# Changing a nanobody's interface with a YbjN domain protein

The target is a YbjN domain-containing protein from Actinomycetota: MREVLETRIDAWLEDPESDVEYAEELEGRWAVRMKQETRDATTVWFAPGTRSLSYEAYVLPVPEGSTSVYEQALIRNSRSWRAFFALDGEGGLVLRGRLAASQVNHEELDRVLGEIYDMVEVAFRSLVHAAFSSREKSV

The starting binder is a nanobody (VHH): EVQLVESGGGQVETGGSLRLSCQASGSTSSVQAYAWFRQRPGKEREFVATIIVRDDVITYGSSVKGRFTISRDNAKSTVYLQMNSLKPEDTAVYYCYALTRRAESWGQGTQVTVSS

The predicted pose of the binder on its target:
């Protein structure tokens, strides 16, 4: 599993058509930074475990009581296949998921990265507006 | 808590430039995102730009992308908005915004007026 991940990350970095611009391994985890259109970039962290590959991308911080943000995230999760919005317990909204070790191949890794890319592209501006739209909370 | 004070607003001609500054003070280490918003005459407050502190990811509103640049200087606890190629439609009160885990803070705003 780890060798498949490493090989695919290297291929993303070498491919001029790829949105991946940077990658770094830190303590058995890989940060993969890809450029986007709706914002500068998204960093996806890949963490290989014994039985699965976990991945997570930070999306934005969320003010307390942002029910509109939660609703949008839940609605969008209903159409996702590999990456789902979640709260990280520290006030952040993330995209998160896992692949079983037996499912890790470079086609599936491409699909994970692509789904995270697309979910951010489609949702991010609306989530920003929802997160920042309440005037009642500033008083 | 975080307090925000904007400066750098004023009057400028179409095609000109201005640089807004936002000085943050207080619990600035708790800030997760800084942003600029604006309120044009007779309009609702609208998003201009944001920078997420965790990964320095920047986002612009579609009407300002390519013309405005958000940046920050951590040592000075200051957030900037460089506004180039200004249009009369950019006339607004510009607000600095800071988001922490538990709260949001707004500055009092600075007026930008773009004359034809």
């Amino acid at each position: 599993m780890r060798e498949v991940l490493e090989t695919r990350i290297d291929a993303w970095l070498e491919d001029p058509e790829s949105d991946v611009e940077y990658a770094e391994e830190l303590e058995g985890r890989w940060a993969v930074r890809m450029k986007q259109e709706t914002r500068d970039a998204t960093t996806v962290w890949f963490a290989p475990g014994t039985r699965s590959l976990s991945y997570e991308a930070y999306v934005l911080p969320v003010p307390e009581g942002s029910t509109s943000v939660y609703e949008q995230a839940l609605i969008r999760n209903s159409r996702s296949w590999r990456a789902f919005f979640a709260l990280d317990g520290e006030g952040g909204l993330v995209l998160r998921g896992r692949l079983a070790a037996s499912q890790v191949n470079h086609e599936e890794l491409d699909r994970v990265l692509g789904e995270i890319y697309d979910m951010v592209e489609v949702a991010f501006r609306s989530l920003v507006h929802a997160a920042f739209s309440s005037r009642e909370k500033s008083v | 808590e975080v307090q925000l004070v904007e400066s750098g607003g004023g009057q400028v001609e179409t095609g000109g430039s201005l640089r807004l500054s936002c000085q943050a003070s207080g619990s600035t280490s708790s800030v997760q995102a800084y942003a600029w918003f604006r309120q044009r005459p007779g309009k609702e407050r609208e998003f201009v730009a944001t920078i997420i502190v965790r990964d320095d990811v920047i986002t612009y509103g579609s009407s300002v992308k390519g013309r405005f640049t958000i940046s920050r200087d951590n040592a000075k606890s200051t957030v900037y908005l460089q506004m180039n190629s200004l249009k009369p439609e950019d006339t607004a009160v510009y607000y600095c915004y800071a988001l922490t885990r538990r709260a949001e803070s707004w500055g009092q705003g600075t007026q930008v007026t773009v004359s034809s």

Residues are numbered sequentially along each chain, not by an antibody scheme. The target site combines a hydrophobic helix face (F124, V128, F132), a strand (Y58, L60, P61) and loops bearing charged residues (R39, D40, E64, D88, E90). The nanobody meets it with all three complementarity-determining regions (CDRs) and part of its framework.

All structures and outcomes are computed, not measured: each shift in binding reflects how a structure prediction model rates the mutant's interface. Each mutant is built from and compared with the working design, the best sequence so far.

1. R54K, in CDR2, leaves computed binding about the same. The binder's arginine rests against target Y58 and forms a salt bridge with D88. Lysine keeps the positive charge and the Y58 contact but loses the bridge, which suggests that this ion pair adds little. The working design stays as it is.

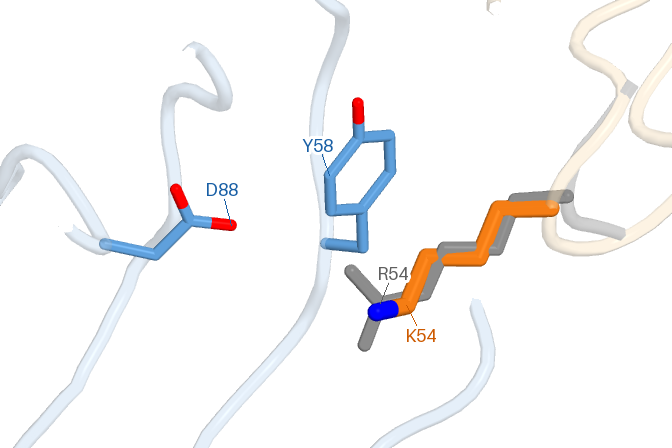
R54K beside target Y58 and D88, with the old side chain gray, the new one orange and target residues blue. Each close-up shows one of several predicted models, with close polar atoms joined by dashes; a bond that most other predictions lack is treated as absent in the text.

2. Q32M in CDR1 and L99A in CDR3 together make little difference in silico and are not kept. Methionine still touches target P61, trading a hydrogen bond to the E90 backbone for contact with G91. Alanine gives up most of leucine's packing against target P61 and P63. Binder R101 and R102 gain a backbone hydrogen bond and a salt bridge, respectively, with target E64, which may offset the losses.

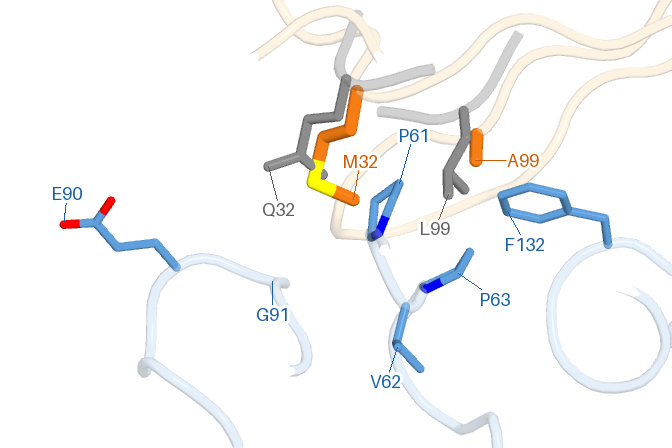
Q32M and L99A with target P61, P63, E90, G91 and F132.

3. With D55S in CDR2 and Y97M in CDR3, predicted binding holds level. Serine settles against target Y58, which aspartate only grazes, and methionine takes over tyrosine's contact with target F132. Binder L99 also reaches F132, while R101 and R102 engage target E64. A ring at binder position 97 appears dispensable, but neither change is carried forward.

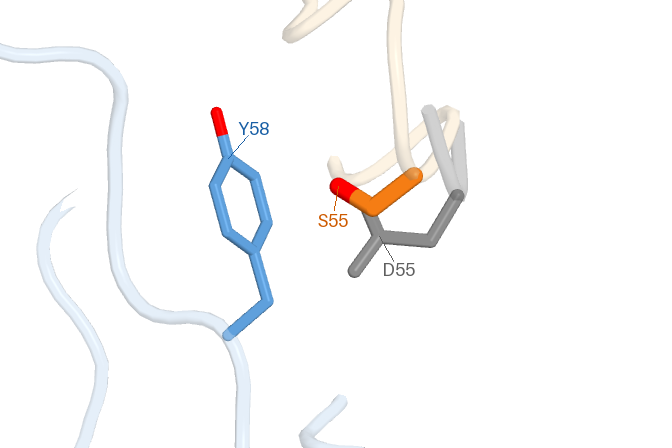
D55S beside target Y58.

4. The mutant combining T50R in CDR2 with Y97W underperforms badly in silico and is discarded. In the working design, binder T50 lies at the edge of target F132 and Y97 presses against it. The mutant cannot be placed reliably, so its contacts are unknown. Two larger side chains, one charged, may crowd the space that this phenylalanine needs.

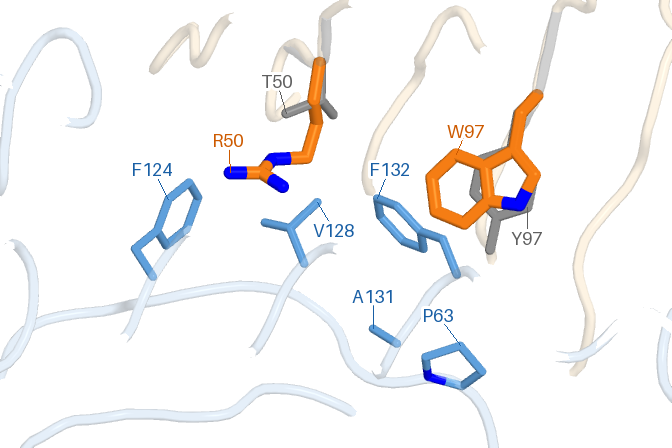
T50R and Y97W laid onto the earlier design's pose, with target P63, F124, V128, A131 and F132.

5. I52T in CDR2, paired with L99F, is expected to hurt greatly. Binder I52 normally covers target Y58, L60 and P61, while L99 meets P61 and P63. Threonine offers less hydrophobic surface, and phenylalanine needs more room. Either could spoil the fit around target P61, but no dependable model of the complex emerges to show how. Both changes are dropped.

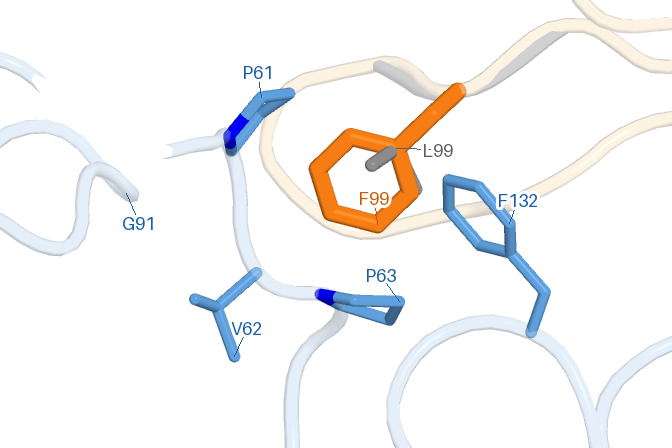
L99F laid onto the earlier design's pose, near target P61, P63 and F132.

6. R54Y with L99T is expected to give a weaker binder, and the pair is set aside. Tyrosine cannot reproduce arginine's salt bridge to target D88, and threonine puts a short, branched, polar side chain where leucine meets target P61 and P63. The mutant's placement is uncertain, so these remain possible causes only.

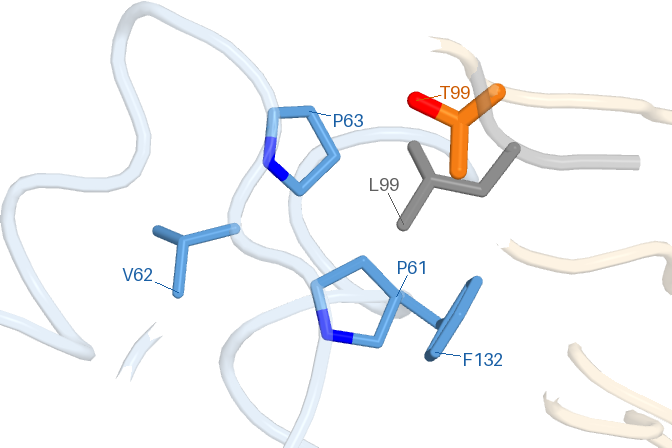
L99T with target P61, V62, P63 and F132.

7. R54K returns alongside R102A in CDR3, and computed binding scarcely moves. Lysine again keeps target Y58 and loses the bridge to D88. Binder position 102 only brushes target E64 with either side chain, and binder Y97 gains contact with target R135. Neither binder arginine seems essential here, and the working design is unchanged.

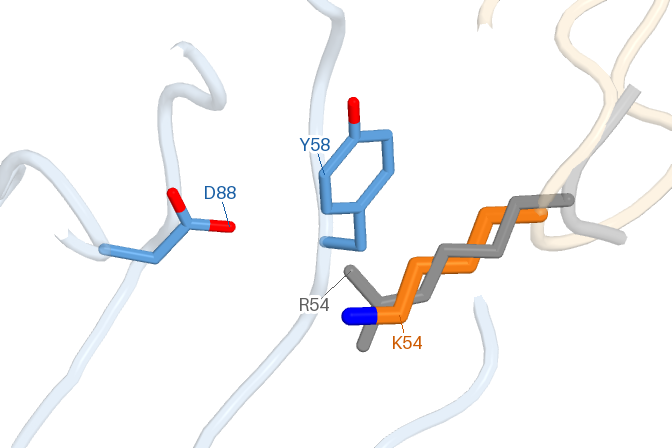
R54K with target Y58 and D88.

8. The mutant carrying V31I in CDR1 and Y97L outperforms the working design in silico. Position 31 makes no consistent target contact before or after. Leucine preserves the contact with target F132, while binder A35 and L99 now reach that ring too, and L99 adds target A131. The smaller side chain plausibly lets the helix sit closer, although this pair does not isolate its effect. Both changes enter the working design.

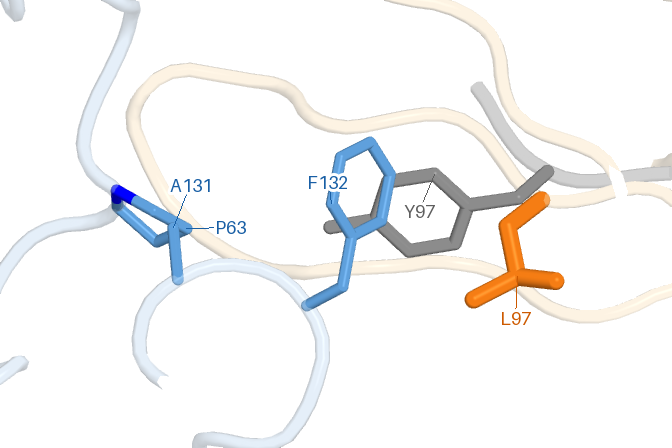
Y97L among target P63, A131 and F132.

9. Computed binding falls sharply with L97Y and R101Y, both in CDR3. The restored Y97 touches target F132 and R135, but binder A35 and E104 lose F132, and L99 loses target A131. In the working design, R101 contacts target E64, E90 and G91, including a hydrogen bond between its backbone and that of E64. Y101 engages only G89 and E90. Either set of losses could matter, and neither change is kept.

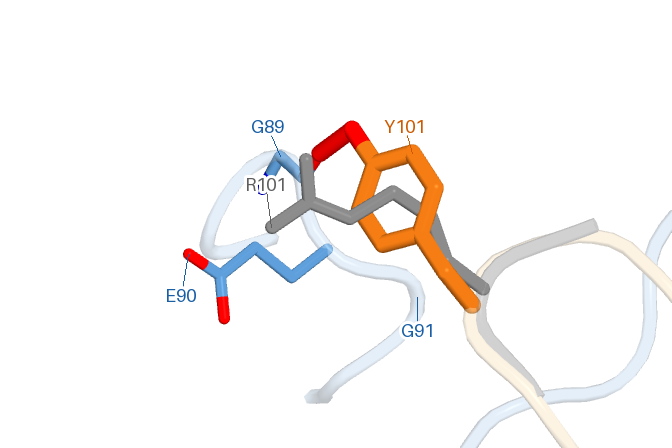
R101Y near target G89, E90 and G91, with the old binder laid onto the new pose.

10. Q32K alone raises computed binding and joins the working design. Lysine stays against target P61 but gives up glutamine's hydrogen bond to the E90 backbone. Elsewhere, binder E104 shifts a hydrogen bond from the backbone of target S133 to that of R135. A positive charge may suit the acidic loop around target E90, but K32 forms no salt bridge, and the contacts do not clearly explain the gain.

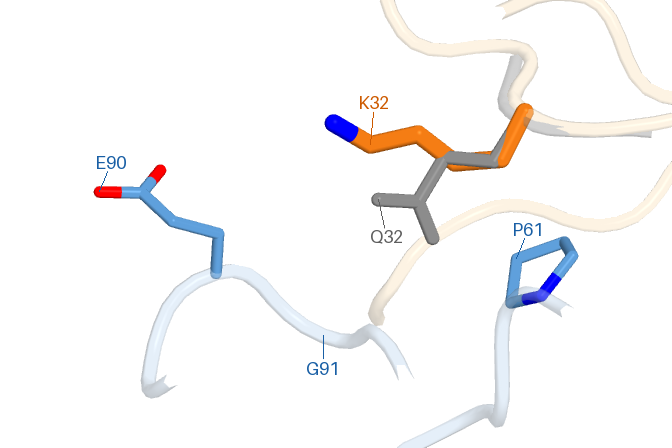
Q32K beside target P61, E90 and G91.

11. D56N in CDR2, together with L97Y, is expected to hurt and is not adopted. Either residue at 56 only skims target D40, and either at 97 touches target F132. Binder R102 gains a salt bridge to target E64, but R101 stops packing there, and binder E104 loses its hydrogen bond to target R135. A second decline involving tyrosine supports a preference for leucine at 97, though removing the charge at 56 may contribute.

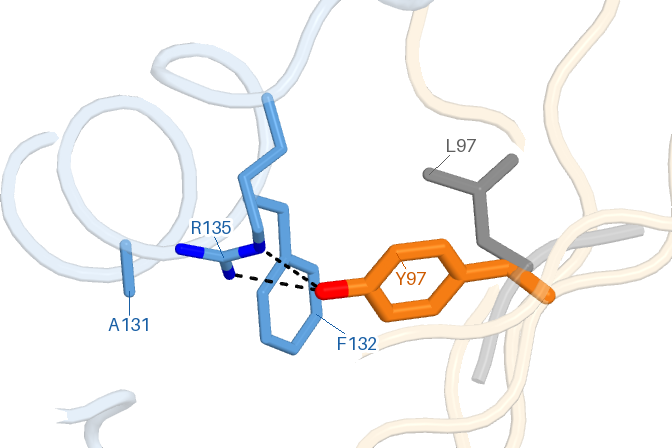
L97Y with target A131, F132 and R135.

12. K32V with R101Q underperforms by a wide margin in silico. Valine retains target P61, although neighboring binder A33 loses it. Glutamine keeps the backbone hydrogen bond with target E64 and the G91 contact, but lacks arginine's salt bridge to E64 and its contacts with G89 and E90. Removing two positive charges near acidic loops may be the cost, and both changes are discarded.

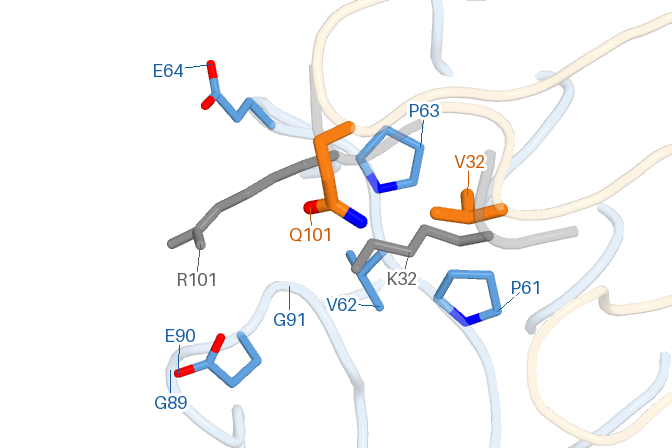
R101Q and K32V with target P61, E64, G89, E90 and G91.

13. The D55L and L99I mutant is expected to be a much weaker binder. In the working design, D55 hardly reaches target Y58, whereas L99 nestles among target P61, P63, A131 and F132. Isoleucine branches closer to the backbone and may fit this niche poorly, though replacing a charged residue with leucine at 55 could also matter. The predicted placement is too uncertain to decide, and the working design stands.

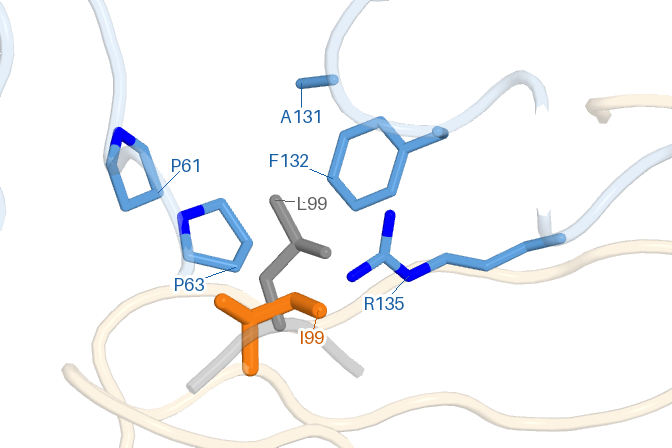
L99I among target P61, P63, A131, F132 and R135.

14. T59V, a single change in CDR2, sends computed binding steeply down. Both side chains lie against target R39 and F124. Farther away, binder R101 loses target G91, and binder E104 loses its hydrogen bond to target R135. Valine has nearly threonine's shape, with a methyl replacing the hydroxyl, so polarity probably matters here, although the local contacts do not reveal why. T59 is retained.

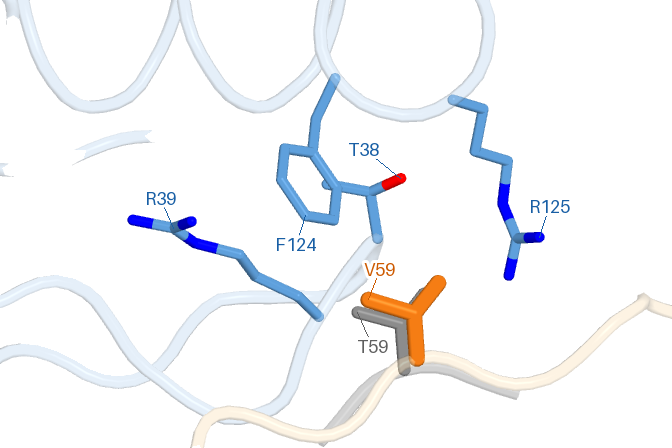
T59V beside target T38, R39, F124 and R125.

15. R101P and A103G, both in CDR3, send computed binding steeply up. Proline keeps the backbone hydrogen bond with target E64 and sheds arginine's other contacts, while binder A33 loses target P61. Glycine, like alanine, lightly touches target P63, and also approaches S134 and R135. Binder R102 gains a backbone hydrogen bond to target R135, and binder E104 adds contact with target S133 and a hydrogen bond to the S134 backbone. Rigid proline and flexible glycine may together reshape the loop toward the helix end. Both changes are kept.

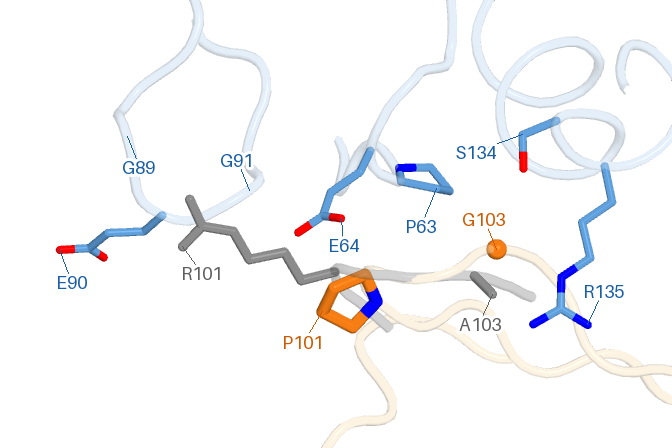
R101P and A103G with target P63, E64, E90, S134 and R135.

The best design overall carries V31I, Q32K, Y97L, R101P and A103G. It far outperforms the starting nanobody in silico, and its interface is predicted with confidence.

Its sequence is: EVQLVESGGGQVETGGSLRLSCQASGSTSSIKAYAWFRQRPGKEREFVATIIVRDDVITYGSSVKGRFTISRDNAKSTVYLQMNSLKPEDTAVYYCLALTPRGESWGQGTQVTVSS

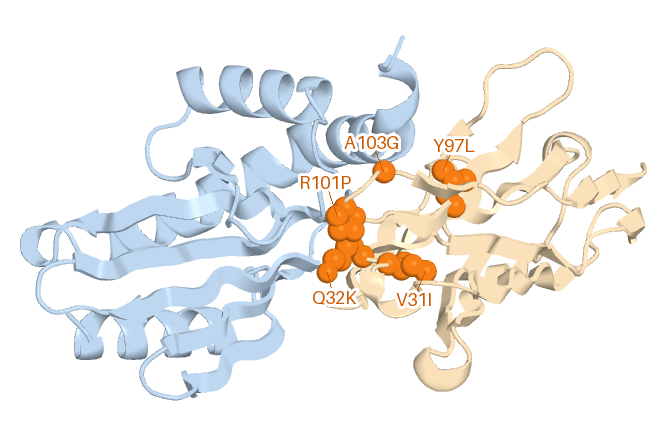
The whole final complex, with the target pale blue, the binder pale orange and side chains that differ from the start as orange spheres.

Against this target, the predictions favor a binder that surrounds target F132 with mostly compact hydrophobic side chains. Binder A33, A35, F37, L97 and L99 do this, while F47 covers target V128 and H129. Binder I52 and L99 each link the target helix to the region around P61. Leucine is the favored choice at 97 and 99, although mutants carrying M97 or A99 hold level with the start.

Around this core, the predictions favor lysine at binder position 32 and threonine at 59, each supported by a single change. Backbone hydrogen bonds secure the edges, joining binder I58, Y60, P101 and R102 to target D40, R125, E64 and R135, respectively. Proline at 101 with glycine at 103 is preferred, with binder E104 engaging the helix end, while the salt bridge from binder R54 to target D88 appears optional.

The clearest change to avoid is T59V. Predicted binding also falls with arginine at binder position 50, threonine at 52, large aromatics at 97, phenylalanine or β-branched residues at 99, and the joint loss of positive charge at 32 and 101. These cautions are less certain, because each rests on changes made in pairs.